Student: What is the target here? I have its sequence as: MRLLGSRDGRDGSISIHQDVNLYTAVLQEGETVSHALADKRVAWLQVVRGAVHLNDQMLTAGDGAAIAQESQITLQGASNDSEVLLFNMAA
I also have the starting antibody, heavy-chain variable domain first, then light-chain: VH: EVQLVESGGGVVQPGRSLRLSCAASGFDFSYASMHWVRQAPGKGLEWVAVIRGLTDRKYYADSVKGRFTISRDNSKSTLYLQMNNLRAEDTAVYYCARLPKYYAISKNGKSVQNDYWGQGTLVTVSS VL: QSVLTQPPSVSAAPGQKVTISCSGSSSNIGRLFVSWYQQLPGTAPKLLIYDNNNRASGIPDRFSGSKSGTSATLGITGLQTGDEADYYCGTWDVSLNGYVFGGGTKLTVL

Predicted structure:
Amino acid sequence: MRLLGSRDGRDGSISIHQDVNLYTAVLQEGETVSHALADKRVAWLQVVRGAVHLNDQMLTAGDGAAIAQESQITLQGASNDSEVLLFNMAA
Amino acid sequence: EVQLVESGGGVVQPGRSLRLSCAASGFDFSYASMHWVRQAPGKGLEWVAVIRGLTDRKYYADSVKGRFTISRDNSKSTLYLQMNNLRAEDTAVYYCARLPKYYAISKNGKSVQNDYWGQGTLVTVSS
Amino acid sequence: QSVLTQPPSVSAAPGQKVTISCSGSSSNIGRLFVSWYQQLPGTAPKLLIYDNNNRASGIPDRFSGSKSGTSATLGITGLQTGDEADYYCGTWDVSLNGYVFGGGTKLTVL
């Protein structure tokens, strides 16, 4: 996933004045992406368009998920040009 | 109709190995997270292991780490538990299960129930 | 010494109400959804409640679930002799990286 925003503006991301790292991905059908979730972090996944698999759940545009159960988040595109946002936040 | 059918249980001596199978039908097995749960005679439920759908990421209870291996064959819709270096405390009924999710999802619609349990297979580890 | 703590037994007369508690921590119930399971004698467990308070298919509305903070509660009203069973709570624990069950509660209907 690509970093869009962070508290310190690292890695070419936009500076956000909160403890949130904002990521994005665009996935083709069957394409996978992984994101590490450190201890004491939680994530919100937001599907912008298309569809993705998060474990055994298919999420479509407008759906979201709160994630705290995994040390690594893995998504698979369920349709072409599926777009997601991931908010990685303090717990 | 969803079915989960365990097999491969039996009586084995301590230190030996046993492989359990769970034949699954009635759902999309390749995307399902599949669990093994055991119950010693007269005792409560003890979670053993999970293999995640999609990624096949594996997690184990501390009591079985390094001795047990969970795996699956999606082409046969079959879940496996390889149990090595068996001990008397591994004596239990072993259930193949699909457990409900435990994380919050915001969907256009209701949460979906995807839980199922097999009837279990008995493993006895005895001299 | 279950990660999730349940009373070992509860009892009440037919027609009455009981509650069964499940006490956890911020690494499990405090962050994640709780399920409740019924195990009748000699049978596999069966789901009663998922997502803290949603009844599983075919479960009558006299069964209810709730969660507050790091604790969950199963409520059963209108007790019937057929409700005699063991009851377990369960969820994931992010510190252990594993699923956890409560120690179980034996319900007796007298």

Tutor: It is a bacterial protein annotated as the C-terminal cupin domain of a quercetin 2,3-dioxygenase, an enzyme family that breaks down flavonols; the sequence may be one domain of a larger protein. Residues are numbered straight along each chain, not by an antibody scheme. Whenever we speak of binding, we mean what a computer predicts: structures and outcomes alike are calculated, and nothing has been measured.

Student: Which part of the target does the starting antibody use?

Tutor: In the model, mostly strands and the loops beside them: W44, H53, the stretch from Q57 to A66, then Q69, E70, Q72 and Q76. The heavy-chain's third loop does much of the work. Its A104 and S106 pair backbone to backbone with target A66 and G64, and K107 lies by D63. Light-chain W92 and V94 rest on Q69.

Student: Take two heavy-chain edits together, Y103->F and S106->T. Y103 lies against target Q57 and Q69; S106 touches W44 and pairs with G64. I'd be thankful to know whether this variant loses or gains affinity relative to the running best, which for now is the start.

Tutor: It is predicted to lose affinity, by a large margin, so the start remains the running best. The model can't place the variant reliably, so there are no new contacts to read. F103 lacks tyrosine's hydroxyl and T106 is slightly bulkier than serine, but the pair can't tell us which edit hurts.

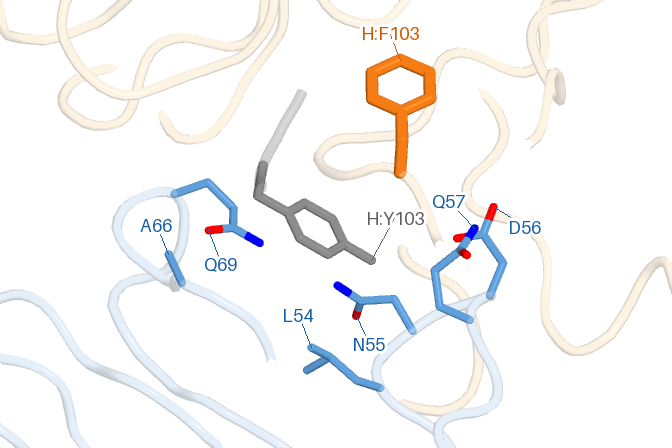
Heavy-chain Y103->F, with the old side chain in gray, the new one in orange and target residues L54, N55, D56, Q57, A66 and Q69 in blue; the variant is laid onto the earlier design's pose. Only one of the repeated predictions is pictured each time, with dashes for its possible hydrogen bonds; only those that persist from model to model count as bonds in the text.

Student: Now a single heavy-chain edit, S106->F, at the serine that touches W44 and pairs with G64. What does it do to affinity for the target?

Tutor: It is predicted to raise it, by a large margin, and this variant becomes the running best. F106 keeps both the W44 contact and the G64 pairing. The likely reason is that a large aromatic ring offers W44 far more surface than serine does. The whole pose also shifts: Y31 reaches D56, Y102 pairs with the backbone of A68 and Y103 touches L54, while R52 gives up its salt bridge with E70, and L54 and T55 of the heavy-chain lose their contacts with Q76 and T74.

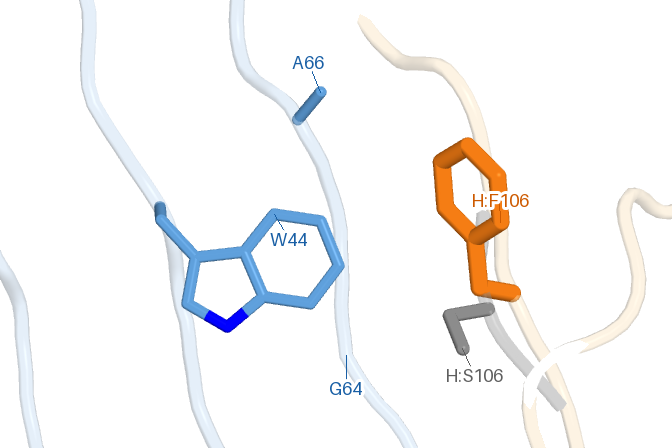
Heavy-chain S106->F beside target residues W44, G64 and A66.

Student: What happens to binding when the binder carries heavy-chain A104->P with light-chain F33->G? A104 pairs with the backbone of target A66, and F33 sits against A66 and A68.

Tutor: Binding probably deteriorates, and the predicted drop is large; the running best stays. No reliable pose comes back. Proline is rigid and lacks a backbone NH, which may upset the pairing, while glycine removes the ring altogether. Either edit could be to blame.

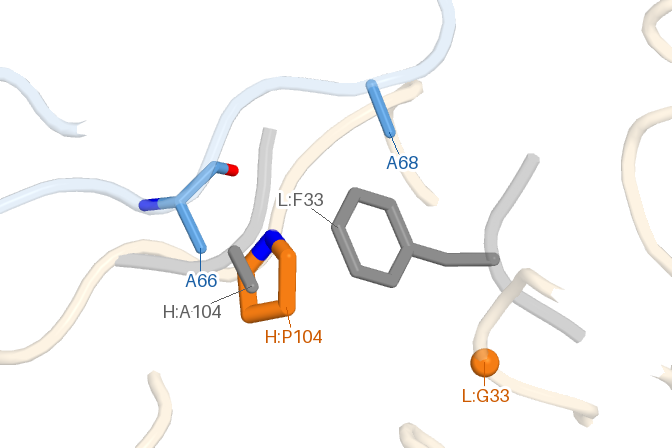
Heavy-chain A104->P and light-chain F33->G near target residues A66 and A68.

Student: True or false: relative to the running best, heavy-chain Y103->G plus light-chain F33->M would favor binding? Y103 now touches target L54, N55, I67 and E70, with a hydrogen bond to E70. F33 still lies on A66 and A68.

Tutor: False; the pair is predicted to disfavor binding strongly, and the running best is unchanged. Again the variant has no trustworthy pose. Glycine has no side chain to replace what Y103 was doing, which is a plausible cause, though the methionine may contribute.

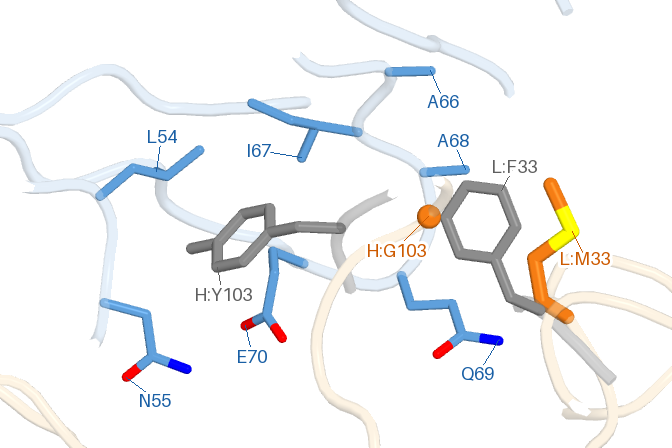
Heavy-chain Y103->G and light-chain F33->M, with target residues L54, N55, A66, I67, A68, Q69 and E70.

Student: Next, heavy-chain K107->P with light-chain L32->V. K107's side chain hydrogen-bonds to the backbone of target M58 and lies against D63; L32 only grazes A68 and Q69. Is the pair expected to be affinity-enhancing or affinity-reducing?

Tutor: Expected to be reducing, and heavily so. The running best holds. The pose is too uncertain to interpret, but proline can supply neither lysine's hydrogen bond nor its positive charge near D63. That makes K107->P the likelier culprit, not a proven one.

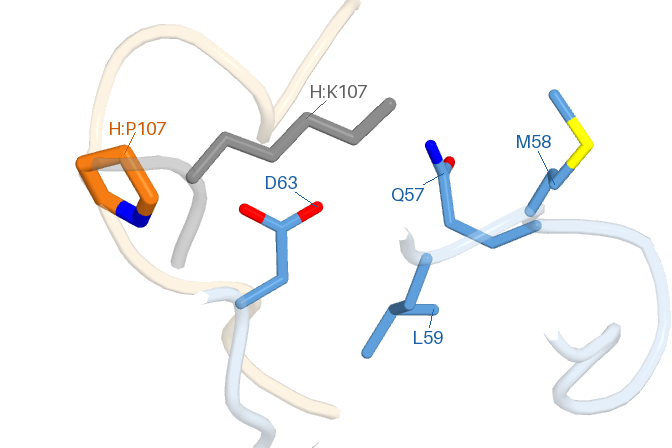
Heavy-chain K107->P by target residues Q57, M58, L59 and D63.

Student: What about heavy-chain A104->G alone, at the alanine paired with A66? Does that variant lose or gain affinity?

Tutor: It loses affinity, according to the predictions, and by a lot, so it is not carried forward. Yet G104 keeps the pairing with A66. Nearby, K107 gains a salt bridge with D63 while N108 loses its backbone hydrogen bond to the same residue. These contacts don't explain so large a drop; glycine's extra flexibility may matter.

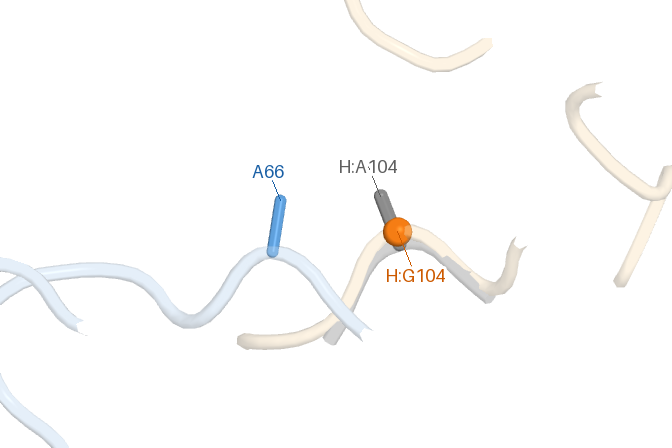
Heavy-chain A104->G at target residue A66.

Student: Back to heavy-chain 106, where the phenylalanine touches W44 and pairs with G64. What does F106->N do to affinity?

Tutor: It is predicted to reduce it greatly, and the running best stays. N106 loses both contacts and merely skims G62 and D63. A small polar side chain is probably a poor partner for W44. The pose moves too: the Y102 pairing with A68 and a salt bridge from R98 to D56 disappear, and new contacts from D28 to H53, Y31 to Q76 and S33 to D56 don't make up for them.

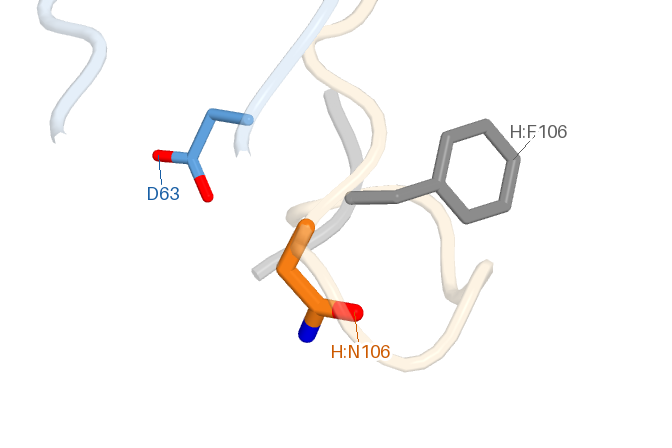
Heavy-chain F106->N near target residue D63, with the old binder laid onto the new pose.

Student: What happens to binding with heavy-chain Y103->I and light-chain R31->N? Y103 touches L54, N55, I67 and E70, and hydrogen-bonds to E70; R31 lies on Q69.

Tutor: Binding probably deteriorates, clearly though not drastically, and the running best stays. I103 keeps L54 and N55 but loses I67 and E70, and N31 scarcely meets A68 and Q69. Isoleucine can't make a side-chain hydrogen bond, which fits the loss at E70, but the shorter N31 may share the blame.

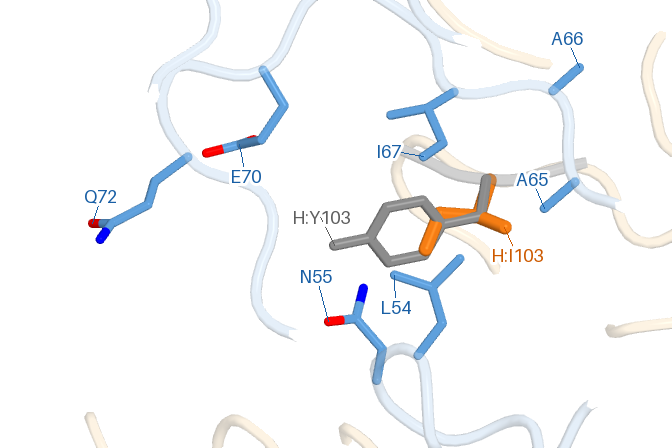
Heavy-chain Y103->I with target residues L54, N55, A65, A66, I67, E70 and Q72.

Student: True or false: heavy-chain Y31->H, at a tyrosine resting on target H53 and D56, would favor binding?

Tutor: True, by prediction; the gain is plain, and this variant is the new running best. H31 keeps H53 and D56, adds N55, pairs with the backbone of D56 and hydrogen-bonds to Q76. A smaller, polar ring seems to suit these polar neighbors.

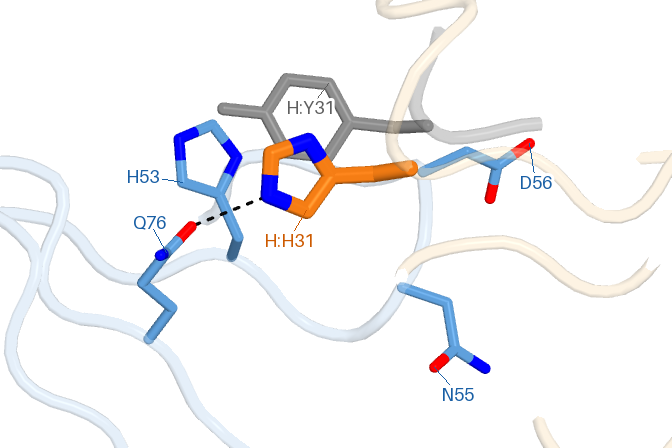
Heavy-chain Y31->H among target residues H53, N55, D56 and Q76.

Student: Is heavy-chain F106->T expected to be affinity-enhancing or affinity-reducing? F106 still holds W44 and G64.

Tutor: Expected to be reducing, by a large margin, so the running best is kept. T106 loses both and only brushes G62 and D63, much as asparagine did. Threonine is probably too small to replace the aromatic ring. In the shifted pose R52 regains its salt bridge with E70, and heavy-chain L54 returns to T74 and Q76, but Y102 loses A68 and Y103 loses L54.

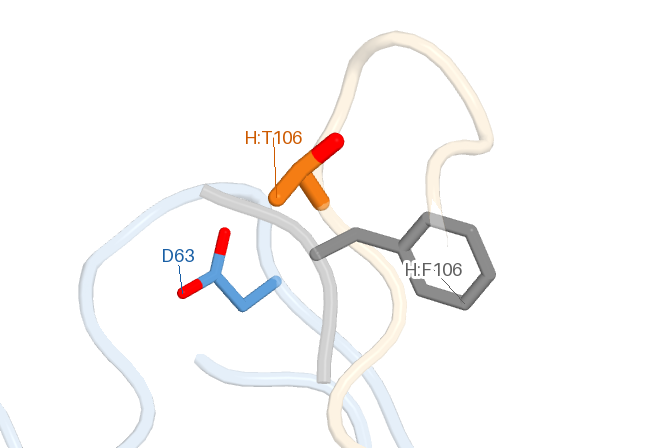
Heavy-chain F106->T near target residue D63, with the old binder laid onto the new pose.

Student: Does the heavy-chain Y102->R variant lose or gain affinity? Y102 pairs with the backbone of A68 and touches E70.

Tutor: It is predicted to gain affinity, plainly, and becomes the running best. R102 keeps both contacts and adds a salt bridge with E70. Opposite charges meeting there is the likely reason.

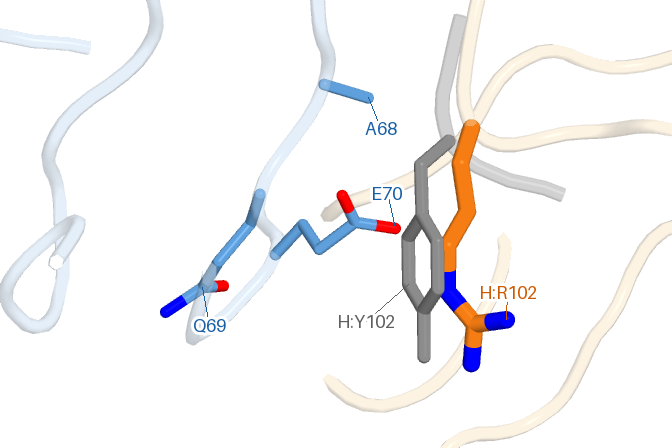
Heavy-chain Y102->R beside target residues A68, Q69 and E70.

Student: What does heavy-chain Y103->R with light-chain R31->N do to affinity? Y103 now touches L54, N55 and I67, with its hydrogen bond going to N55. R31 has a salt bridge with D39 and a hydrogen bond to Q69.

Tutor: It is predicted to reduce it severely, and the running best stands. R103 keeps L54, I67 and the N55 bond, and even gains a salt bridge with E70. N31 still touches Q69 but, being uncharged, can't keep the salt bridge with D39. That may be part of the cost, though the two edits can't be separated.

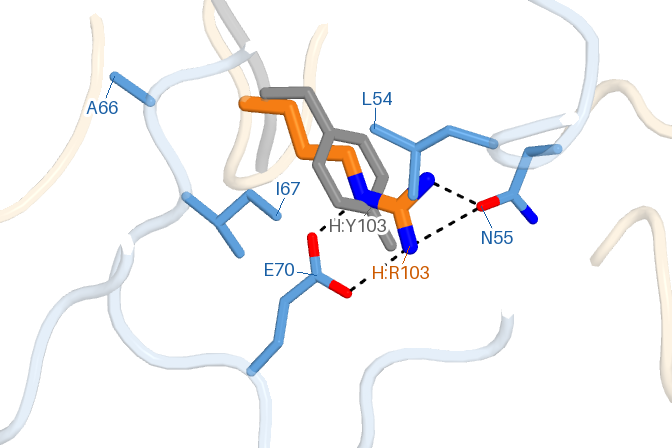
Heavy-chain Y103->R with target residues L54, N55, A66, I67 and E70.

Student: What happens to binding with two heavy-chain edits, A104->M and K107->E? A104 pairs with A66; K107 hydrogen-bonds to the backbone of M58 and lies on D63.

Tutor: Binding probably deteriorates, again by a large margin, leaving the running best as it was. No dependable pose emerges. Glutamate would put a negative charge near the negative D63, a likely problem, but the bulkier M104 may hurt as well.

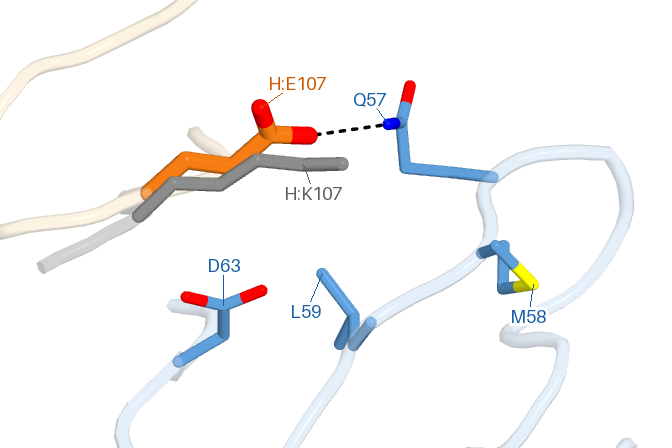
Heavy-chain K107->E by target residues Q57, M58, L59 and D63.

Student: True or false: heavy-chain D28->H plus I105->Y would favor binding? D28 only skims H53 and D56, and I105 sits on Q57.

Tutor: True, by prediction, and plainly so; this variant is the new running best. H28 now rests on D56. Y105 touches L54, Q57 and A65 and hydrogen-bonds to N55, while Y103 gives up its own bond to N55. Tyrosine's larger, polar-tipped ring probably helps, as may removing a negative charge near D56, but the edits were only tried together.

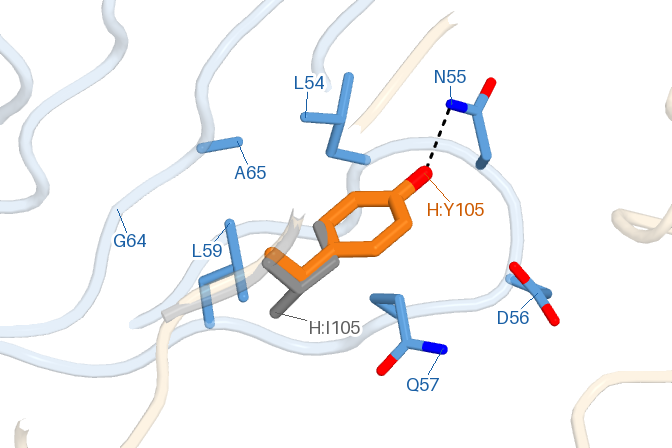
Heavy-chain I105->Y with target residues L54, N55, D56, Q57, L59, G64 and A65.

Student: And heavy-chain R102->Y, which restores the tyrosine? R102 pairs with A68, and its side chain hydrogen-bonds to the backbone of Q69. Enhancing or reducing?

Tutor: Expected to be neither; the two rank about level, so the running best stays. Y102 keeps the A68 pairing and rests on Q69 and E70. Probably either long side chain can cover this patch. Light-chain V94 gains Q69, while R31 and F33 lose some contact.

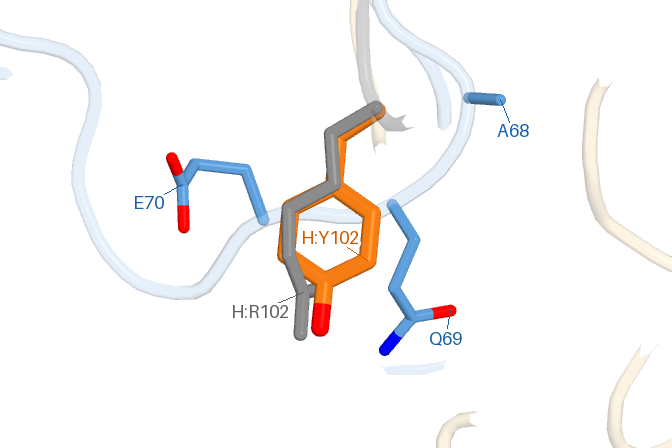
Heavy-chain R102->Y beside target residues A68, Q69 and E70.

Student: So which design is the overall best?

Tutor: The one carrying heavy-chain D28->H, Y31->H, Y102->R, I105->Y and S106->F. It is predicted to bind far better than the start, and its modelled interface is confident. Its sequence is: VH: EVQLVESGGGVVQPGRSLRLSCAASGFHFSHASMHWVRQAPGKGLEWVAVIRGLTDRKYYADSVKGRFTISRDNSKSTLYLQMNNLRAEDTAVYYCARLPKRYAYFKNGKSVQNDYWGQGTLVTVSS VL: QSVLTQPPSVSAAPGQKVTISCSGSSSNIGRLFVSWYQQLPGTAPKLLIYDNNNRASGIPDRFSGSKSGTSATLGITGLQTGDEADYYCGTWDVSLNGYVFGGGTKLTVL

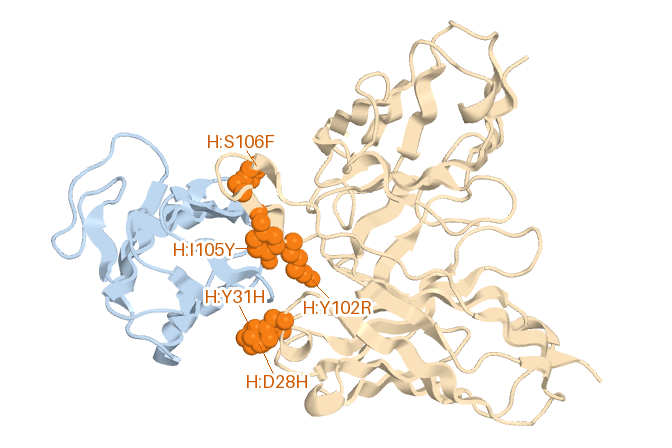
The whole final complex, with the target in pale blue, the binder in pale orange and the side chains that differ from the start as orange spheres.

Student: What, then, does this target want from a binder?

Tutor: The predictions favor a heavy-chain third loop that pairs with the target's backbone at G64, A66 and A68 and places the right side chains around it. Position 106 wants a large aromatic against W44: phenylalanine helps greatly, while asparagine and threonine fail there. Position 104 favors alanine; glycine alone is costly, and proline and methionine fail in company with other edits. Position 103 seems to want tyrosine, since phenylalanine, glycine, isoleucine and arginine all do worse, though always beside a second edit. Position 107 seems to want lysine, near D63 and the backbone of M58; proline and glutamate fail, also in pairs.

At 102, arginine or tyrosine can serve: arginine helps in one background and makes no difference in a later one. Histidine at 31 suits the N55 and D56 patch. Histidine at 28 and tyrosine at 105 help as a pair, with the credit unsettled. On the light-chain, keeping R31 near D39 and Q69, and F33 on A66 and A68, looks prudent, but no edit tests either alone. Above all, the predictions advise against small or polar side chains facing W44, and against assuming that a preserved backbone pairing means preserved affinity: A104->G keeps its pairing and still ranks far worse.